# Editing a minibinder against a DUF4406 domain-containing protein

The binder covers a surface of exposed aromatic and aliphatic side chains, bordered by charges, on a DUF4406 domain-containing protein from uncultured Bacteroides sp. All structures and binding effects here come from computation, not experiment.

Target sequence: MKVFISGPMKGYPNFNKEAFDQAEKELVQQGYTVFNPAWMDFSGEWTKQDKRAIDAAIMSRCDAVYQLPGWDGLENSGSRMEYAFAQEAGMIFLEKDADSFFFVVNKED

Starting binder, 76 residues: SRERLLKKLKQLEKKFEEMLEELENGENIEAIASYLAGDDGDDFDEGKSPEELMRRLRTQIRIVKEAIEEAEAEEQ

The two are predicted to dock like this:
Amino acid sequence: MKVFISGPMKGYPNFNKEAFDQAEKELVQQGYTVFNPAWMDFSGEWTKQDKRAIDAAIMSRCDAVYQLPGWDGLENSGSRMEYAFAQEAGMIFLEKDADSFFFVVNKED
Amino acid sequence: SRERLLKKLKQLEKKFEEMLEELENGENIEAIASYLAGDDGDDFDEGKSPEELMRRLRTQIRIVKEAIEEAEAEEQ
């Protein structure tokens, strides 16, 4: 199962890389294949629109999304748009329990 | 547009592959770890081991290649 990690980056120390990397490690340990967007280079010629299009293209190759704490903290953030994409695409949503096990949840809407 | 998306996906793949090649050669390890930390160039004491960085890059490259293949297939 391929999992895309979604979460806030701007406004966090080190673009929240530690949280993305920790989630990736835990998911990999439980047998998931993971795309970690914190490793994408956004300097230079890459616009916000480019990032959003690339994220959507990559998410279309994934089966599930895992959302980091704070993904919904800002309006019009990339992670909020990724939530809308994942809902419309019918992607699987994962949550992590207190023992760091991932499980499938239904986002009732 | 699809053409712009495909161009950007290929640029992303190329960047990941270049970093992987440099790590495989034991070159620019600190600079690559710092670059992966974001666009600010923050002081980054130490990233992950080069071996772990390479393994993670290989996974990222594989998924990006799948997205490229999908985008190219839709050109038919």

Binder helix 1 lies along target Met40, Trp46, Ile54 and Ala57, while helix 3 crosses target Phe35 and reaches Arg61. All three binder helices touch target Trp39. Every edit is to the binder, and each variant is built on and compared with the running best, initially the starting design.

## 1. Leu12Trp/Arg56Tyr

Leu12Trp/Arg56Tyr sharply lowers predicted affinity, leaving no reliable pose. Binder Leu12 packs against target Met40 and Trp46, where tryptophan may be too bulky. Binder Arg56 forms salt bridges with target Asp21 and Glu24, which neutral tyrosine cannot replace.

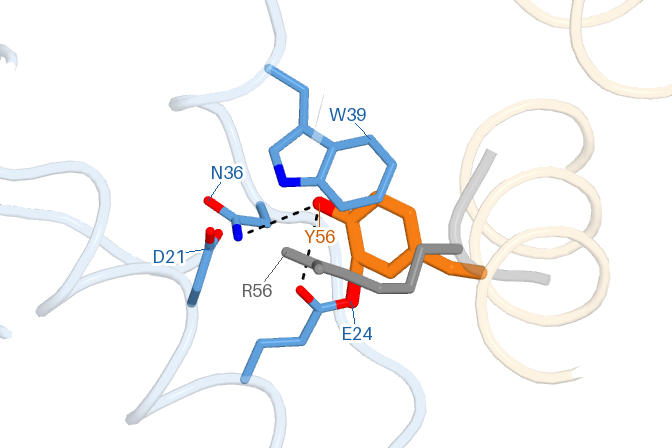
Arg56Tyr near target Asp21, Glu24 and Trp39, with the old side chain gray, the new one orange and target residues blue. Here and below, any dashes link polar atoms that lie close in one sampled model; only those that persist from model to model count as bonds in the text.

## 2. Arg56Glu/Glu70Arg

With Arg56Glu/Glu70Arg, predicted affinity is far lower and placement is uncertain. Both helix 3 edits reverse a salt-bridging charge. Glutamate would face target Asp21 and Glu24, and arginine would face target Arg61, so repulsion is plausible at either site.

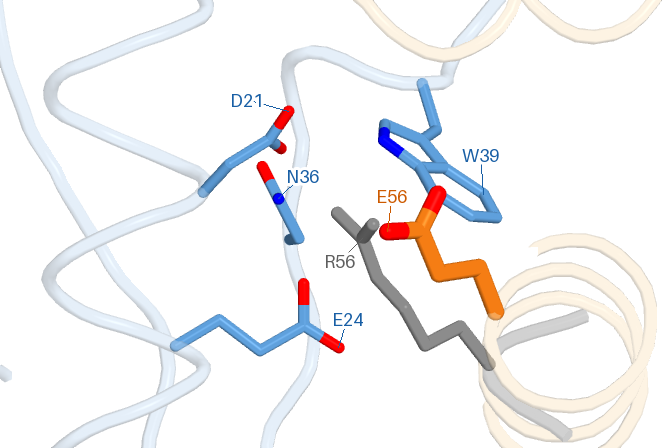
Arg56Glu, overlaid on the earlier pose, near target Asp21, Glu24 and Trp39.

## 3. Gln11Leu/Tyr35Leu/Phe44Met/Gln60Ala

Gln11Leu/Tyr35Leu/Phe44Met/Gln60Ala is expected to reduce affinity greatly, and yields no dependable complex. The first three positions have little target contact. Binder Gln60, however, packs against target Phe35 and Trp39 and hydrogen-bonds to the target Asn36 backbone. Alanine's short, nonpolar side chain likely forfeits these interactions.

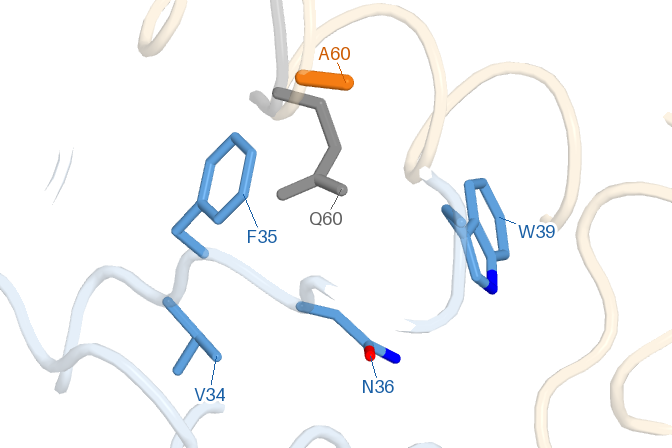
Gln60Ala, overlaid on the earlier pose, beside target Phe35, Asn36 and Trp39.

## 4. Leu9Ala/Gln11Thr

Predicted affinity decreases steeply with Leu9Ala/Gln11Thr, and the pose is unresolved. In helix 1, binder Leu9 only grazes target Ile54 and Ala57, and binder Gln11 grazes target Trp46. Such light contacts do not explain the loss, though Leu9 may support the binder's fold.

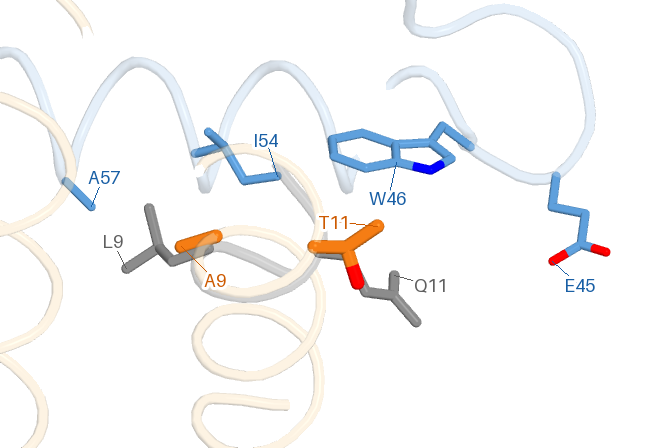
Leu9Ala/Gln11Thr near target Glu45, Trp46, Ile54 and Ala57.

## 5. Arg4Ser/Leu12Ile/Phe16Glu/Gln60Leu

For Arg4Ser/Leu12Ile/Phe16Glu/Gln60Leu, predicted affinity is much lower, with no clear binding mode. The edits remove a salt bridge to target Asp50, reshape the side chain against target Met40 and Trp46, put a charge beside target Trp39, and remove the hydrogen-bonding amide at binder position 60. Any could contribute.

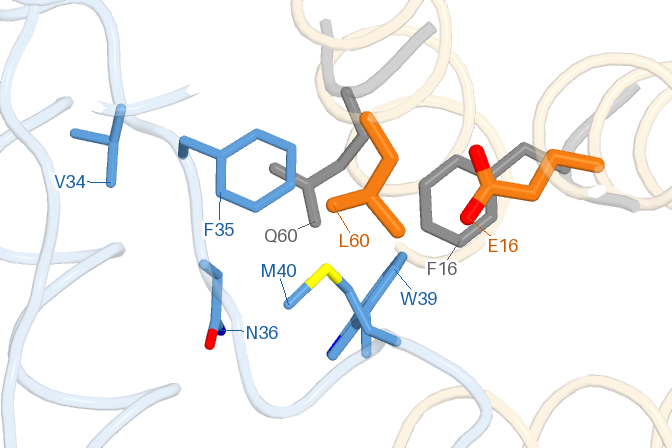
Gln60Leu/Phe16Glu, overlaid on the earlier pose, near target Phe35, Asn36, Trp39 and Met40.

## 6. Lys8Arg/Ala37Glu

Lys8Arg/Ala37Glu leaves predicted affinity about the same and is not kept. Binder Arg8 retains lysine's packing against target Trp46 and Ile54 and adds a salt bridge to target Asp50. In helix 2, Glu37 meets the like-charged target Asp21, so the effects may cancel.

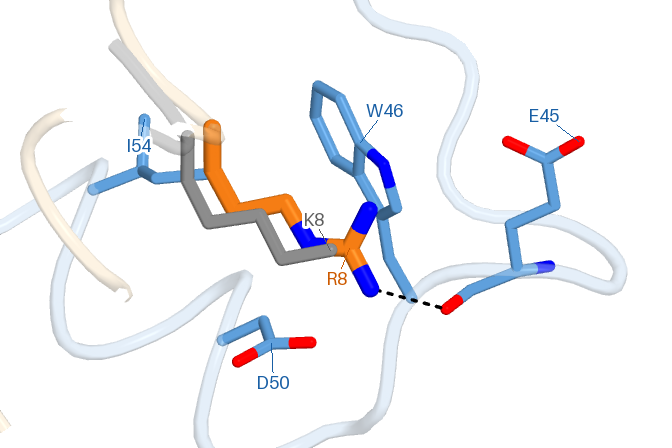
Lys8Arg among target Glu45, Trp46, Asp50 and Ile54.

## 7. Ala37Leu/Gln60Pro

A large decrease in predicted affinity follows Ala37Leu/Gln60Pro, and the binder cannot be placed reliably. Binder Ala37 only brushes target Asn14 and Lys17. Proline is the likelier cause, since it removes the hydrogen bond to target Asn36 and may distort helix 3.

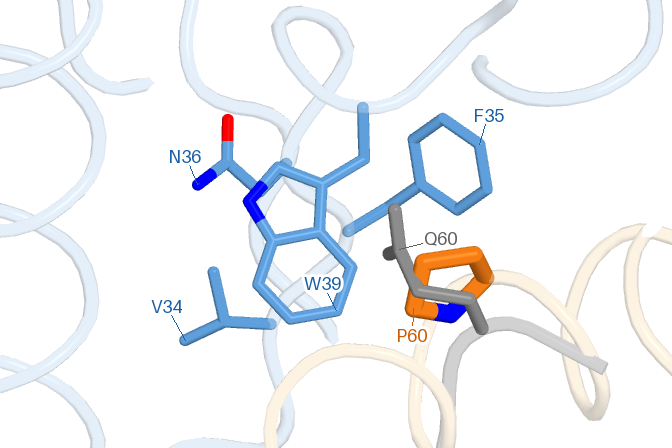
Gln60Pro, overlaid on the earlier pose, beside target Phe35, Asn36 and Trp39.

## 8. Leu5Met/Glu66Asp

Predicted affinity is essentially unchanged by Leu5Met/Glu66Asp, so the running best stands. Binder Met5 covers target Ala53, Ile54 and Ala57, as leucine does. Binder Asp66 keeps the salt bridge to target Lys2 and adds one to target Arg61. Both edits conserve chemistry, which probably explains the tolerance.

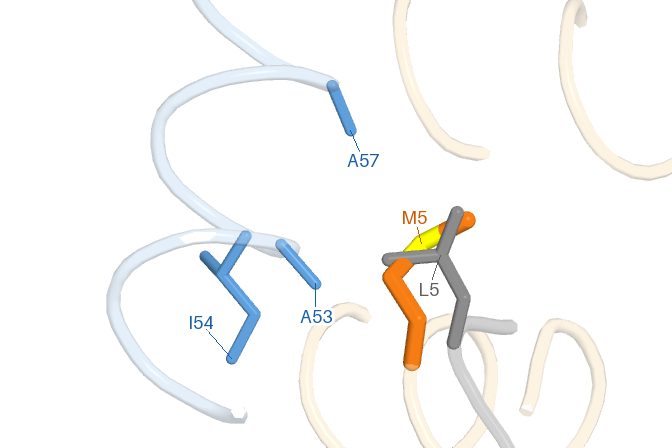
Leu5Met against target Ala53, Ile54 and Ala57.

## 9. Asp39Glu/Leu53Gly/Val64Ser/Glu66Gln

Asp39Glu/Leu53Gly/Val64Ser/Glu66Gln is expected to reduce affinity severely, and gives no trustworthy pose. Binder Asp39, in a loop, has no stable target contact. The helix 3 edits remove hydrophobic side chains from target Trp39 and Phe35 and the charge paired with target Lys2, all plausible losses.

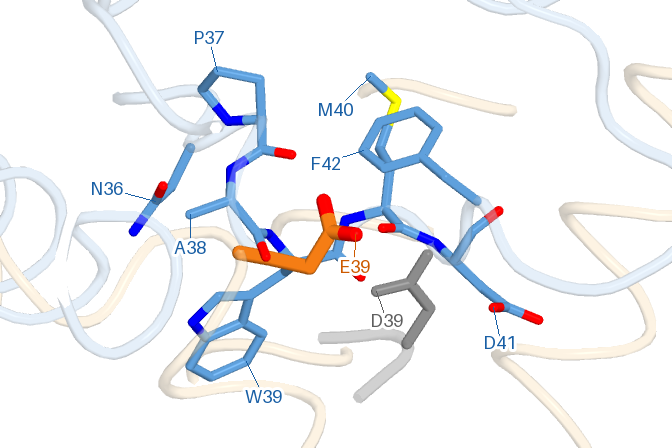
Asp39Glu, overlaid on the earlier pose, near the target segment from Asn36 to Phe42.

## 10. Lys8Asn/Tyr35Phe/Asp39Tyr/Glu70Gln

Predicted affinity increases with Lys8Asn/Tyr35Phe/Asp39Tyr/Glu70Gln, which becomes the running best. Binder Asn8 keeps packing against target Trp46 and Ile54 and adds a hydrogen bond to Trp46. Binder Phe35, replacing a loosely engaged tyrosine, packs against target Phe42, and its backbone hydrogen-bonds to target Lys17.

Binder Tyr39 makes no lasting contact here, and binder Gln70 rests against target Arg61 without the former salt bridge. The new contacts may outweigh that loss, but no edit is isolated.

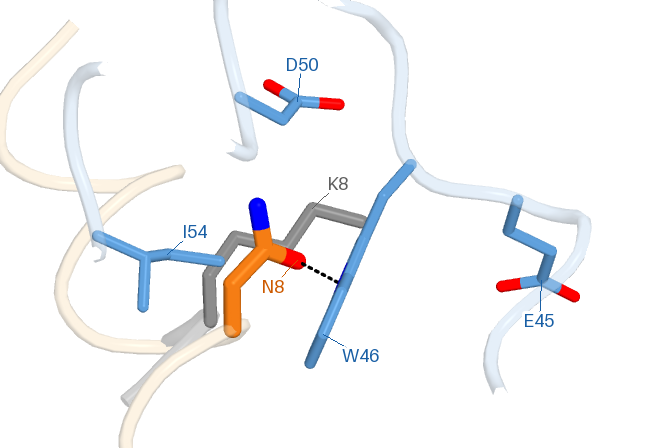
Lys8Asn among target Glu45, Trp46, Asp50 and Ile54.

## 11. Phe16Leu/Phe35Leu/Ile63Lys/Gln70Asp

With Phe16Leu/Phe35Leu/Ile63Lys/Gln70Asp, predicted affinity decreases markedly and the pose becomes doubtful. Both binder phenylalanines pack against target Phe42, which leucines may cover less well. Lysine also replaces hydrophobic packing against target Phe35 with a positive charge near target Lys2.

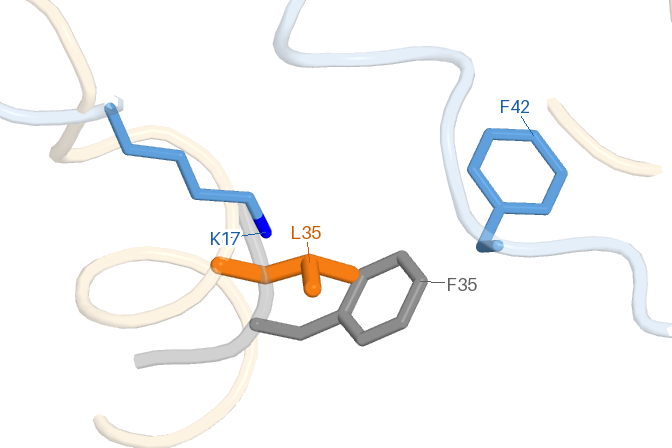
Phe35Leu, overlaid on the earlier pose, near target Lys17 and Phe42.

## 12. Gly38Thr/Gln70Tyr

Gly38Thr/Gln70Tyr has far lower predicted affinity and no well-defined pose. Binder Gly38 lightly touches target Asn14 and Lys17, and its loop may need a backbone shape that threonine disfavors. Tyrosine may also fit poorly where glutamine meets target Arg61.

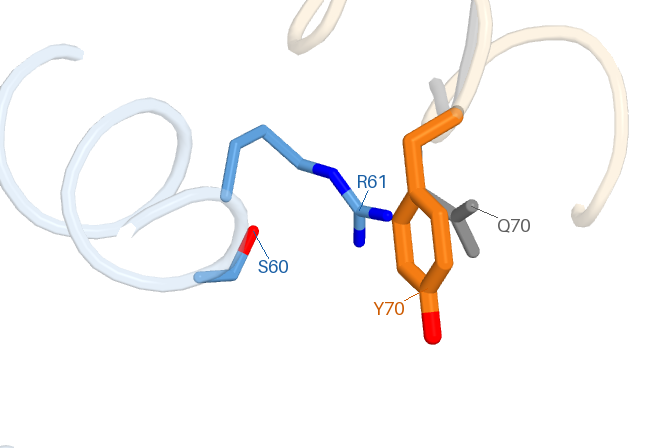
Gln70Tyr, overlaid on the earlier pose, beside target Ser60 and Arg61.

## 13. Phe44Ala/Glu75Leu

Phe44Ala/Glu75Leu is expected to enhance affinity and is carried forward. Neither the loop position nor the end of helix 3 steadily contacts the target, before or after. Binder Phe16 gains packing against target Phe35, suggesting an indirect adjustment, but the contacts give no direct explanation.

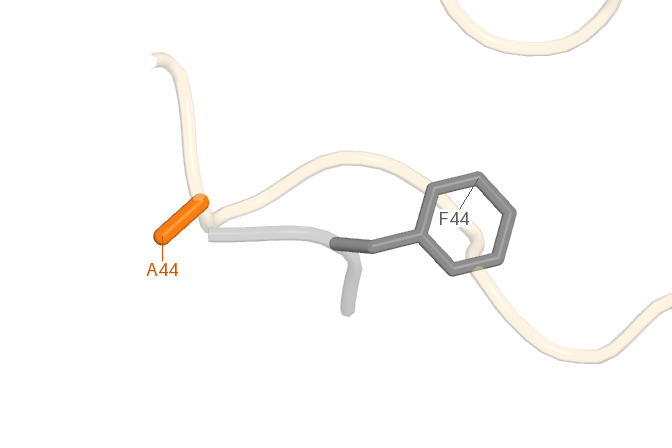
Phe44Ala, with the old binder overlaid on the new pose and no target residue close enough to draw.

## 14. Phe16Gln/Gly38His/Ile63Gln/Gln70Ser

Predicted affinity is much lower for Phe16Gln/Gly38His/Ile63Gln/Gln70Ser, whose placement is unreliable. Binder Phe16 packs against target Phe35, Trp39 and Met40, and binder Ile63 also covers target Phe35. Polar glutamines probably suit this patch poorly. The variant also loses the loop glycine and shortens the side chain facing target Arg61.

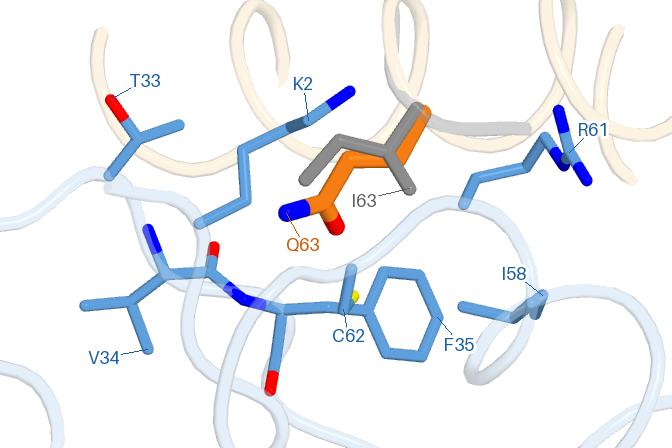
Ile63Gln, overlaid on the earlier pose, near target Lys2, Phe35, Ile58 and Arg61.

## 15. Phe35Tyr/Tyr39Asp/Thr59Ser/Glu66Gln

Phe35Tyr/Tyr39Asp/Thr59Ser/Glu66Gln greatly reduces predicted affinity and leaves the complex ill-defined. Two edits reverse changes from variant 10, one adding a hydroxyl to the ring now against target Trp39 and Asp41. Binder Thr59 is peripheral. As in variant 9, Glu66Gln removes the salt bridge to target Lys2, a possible shared cause.

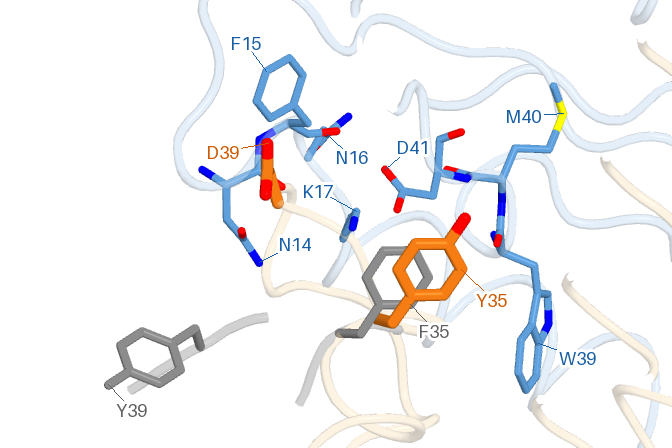
Phe35Tyr/Tyr39Asp, overlaid on the earlier pose, near target Asn14, Lys17, Trp39 and Asp41.

## 16. Glu30Arg/Ser34Gln/Ala37Thr/Gln60His

Predicted affinity is higher with Glu30Arg/Ser34Gln/Ala37Thr/Gln60His, the new running best. Binder positions 30 and 34 remain without stable contacts, and Thr37 packs against target Asp21, as alanine does in the preceding design.

Binder His60 gives up glutamine's hydrogen bonds to target Glu24 and Val34, but keeps the one to the target Asn36 backbone and the packing against target Phe35 and Trp39. Its polar aromatic ring may suit both roles, whereas alanine, leucine and proline side chains cannot hydrogen-bond. The backbones of binder Gly38 and Glu46 also gain hydrogen bonds to target Asn14 and Lys25, respectively, so histidine cannot take sole credit.

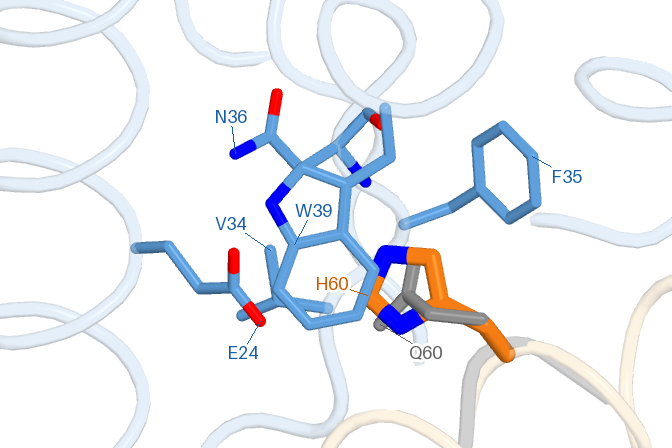
Gln60His among target Glu24, Val34, Phe35, Asn36 and Trp39.

## 17. Gln11Glu/Thr59Ala

Gln11Glu/Thr59Ala makes little difference to predicted affinity and is not retained. Binder Glu11 still packs against target Trp46 but trades a hydrogen bond to target Glu45 for a like-charge approach. Binder Ala59 stays peripheral, and binder Val64 loses contact with target Phe35. These apparent costs seem to be tolerated.

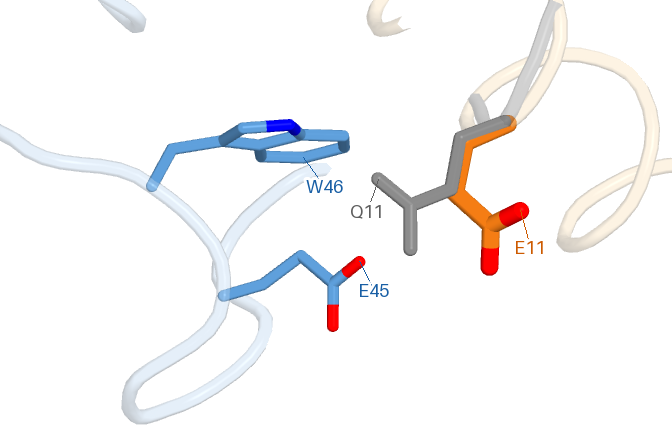
Gln11Glu beside target Glu45 and Trp46.

## The final design and what the target favors

Variant 16 is the overall best, combining its edits with those of variants 10 and 13. Its modelled interface is confident, and its predicted affinity is far higher than the starting design's.

Final binder: SRERLLKNLKQLEKKFEEMLEELENGENIRAIAQFLTGYDGDDADEGKSPEELMRRLRTHIRIVKEAIEQAEAELQ

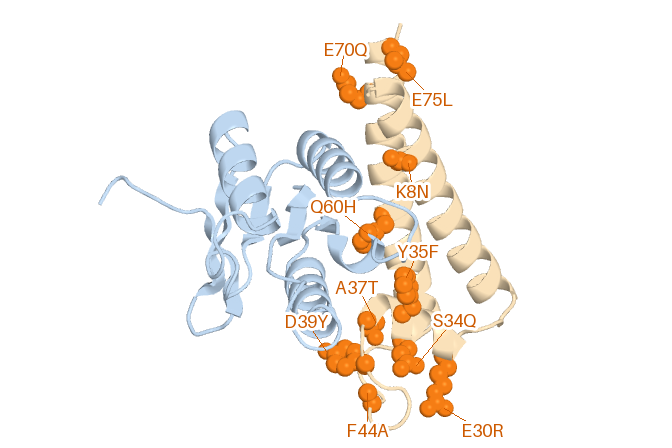
The final complex, with the target pale blue, the binder pale orange and side chains that differ from the start as orange spheres.

Because edits come in groups, individual preferences are inferred. The predictions favor hydrophobic binder side chains at Phe16, Leu36, Leu57, Ile63 and Val64 around target Phe35 and Trp39, with binder Phe35 against target Phe42. Binder position 60 appears to need both packing and a hydrogen bond to the target Asn36 backbone, supplied by histidine or glutamine. In helix 1, leucine or methionine suits position 5, Leu12 covers target Met40 and Trp46, and Asn8 hydrogen-bonds to that tryptophan.

At the edges, the predictions favor binder Arg56 opposite target Asp21 and Glu24, and an acid at binder position 66 opposite target Lys2. Binder position 70 accommodates neutral glutamine against target Arg61. Changes to avoid are those recurring in variants with much lower predicted affinity: losing the charge at binder position 56 or 66, placing polar residues on the aromatic patch, replacing binder Gly38, or making position 60 nonpolar.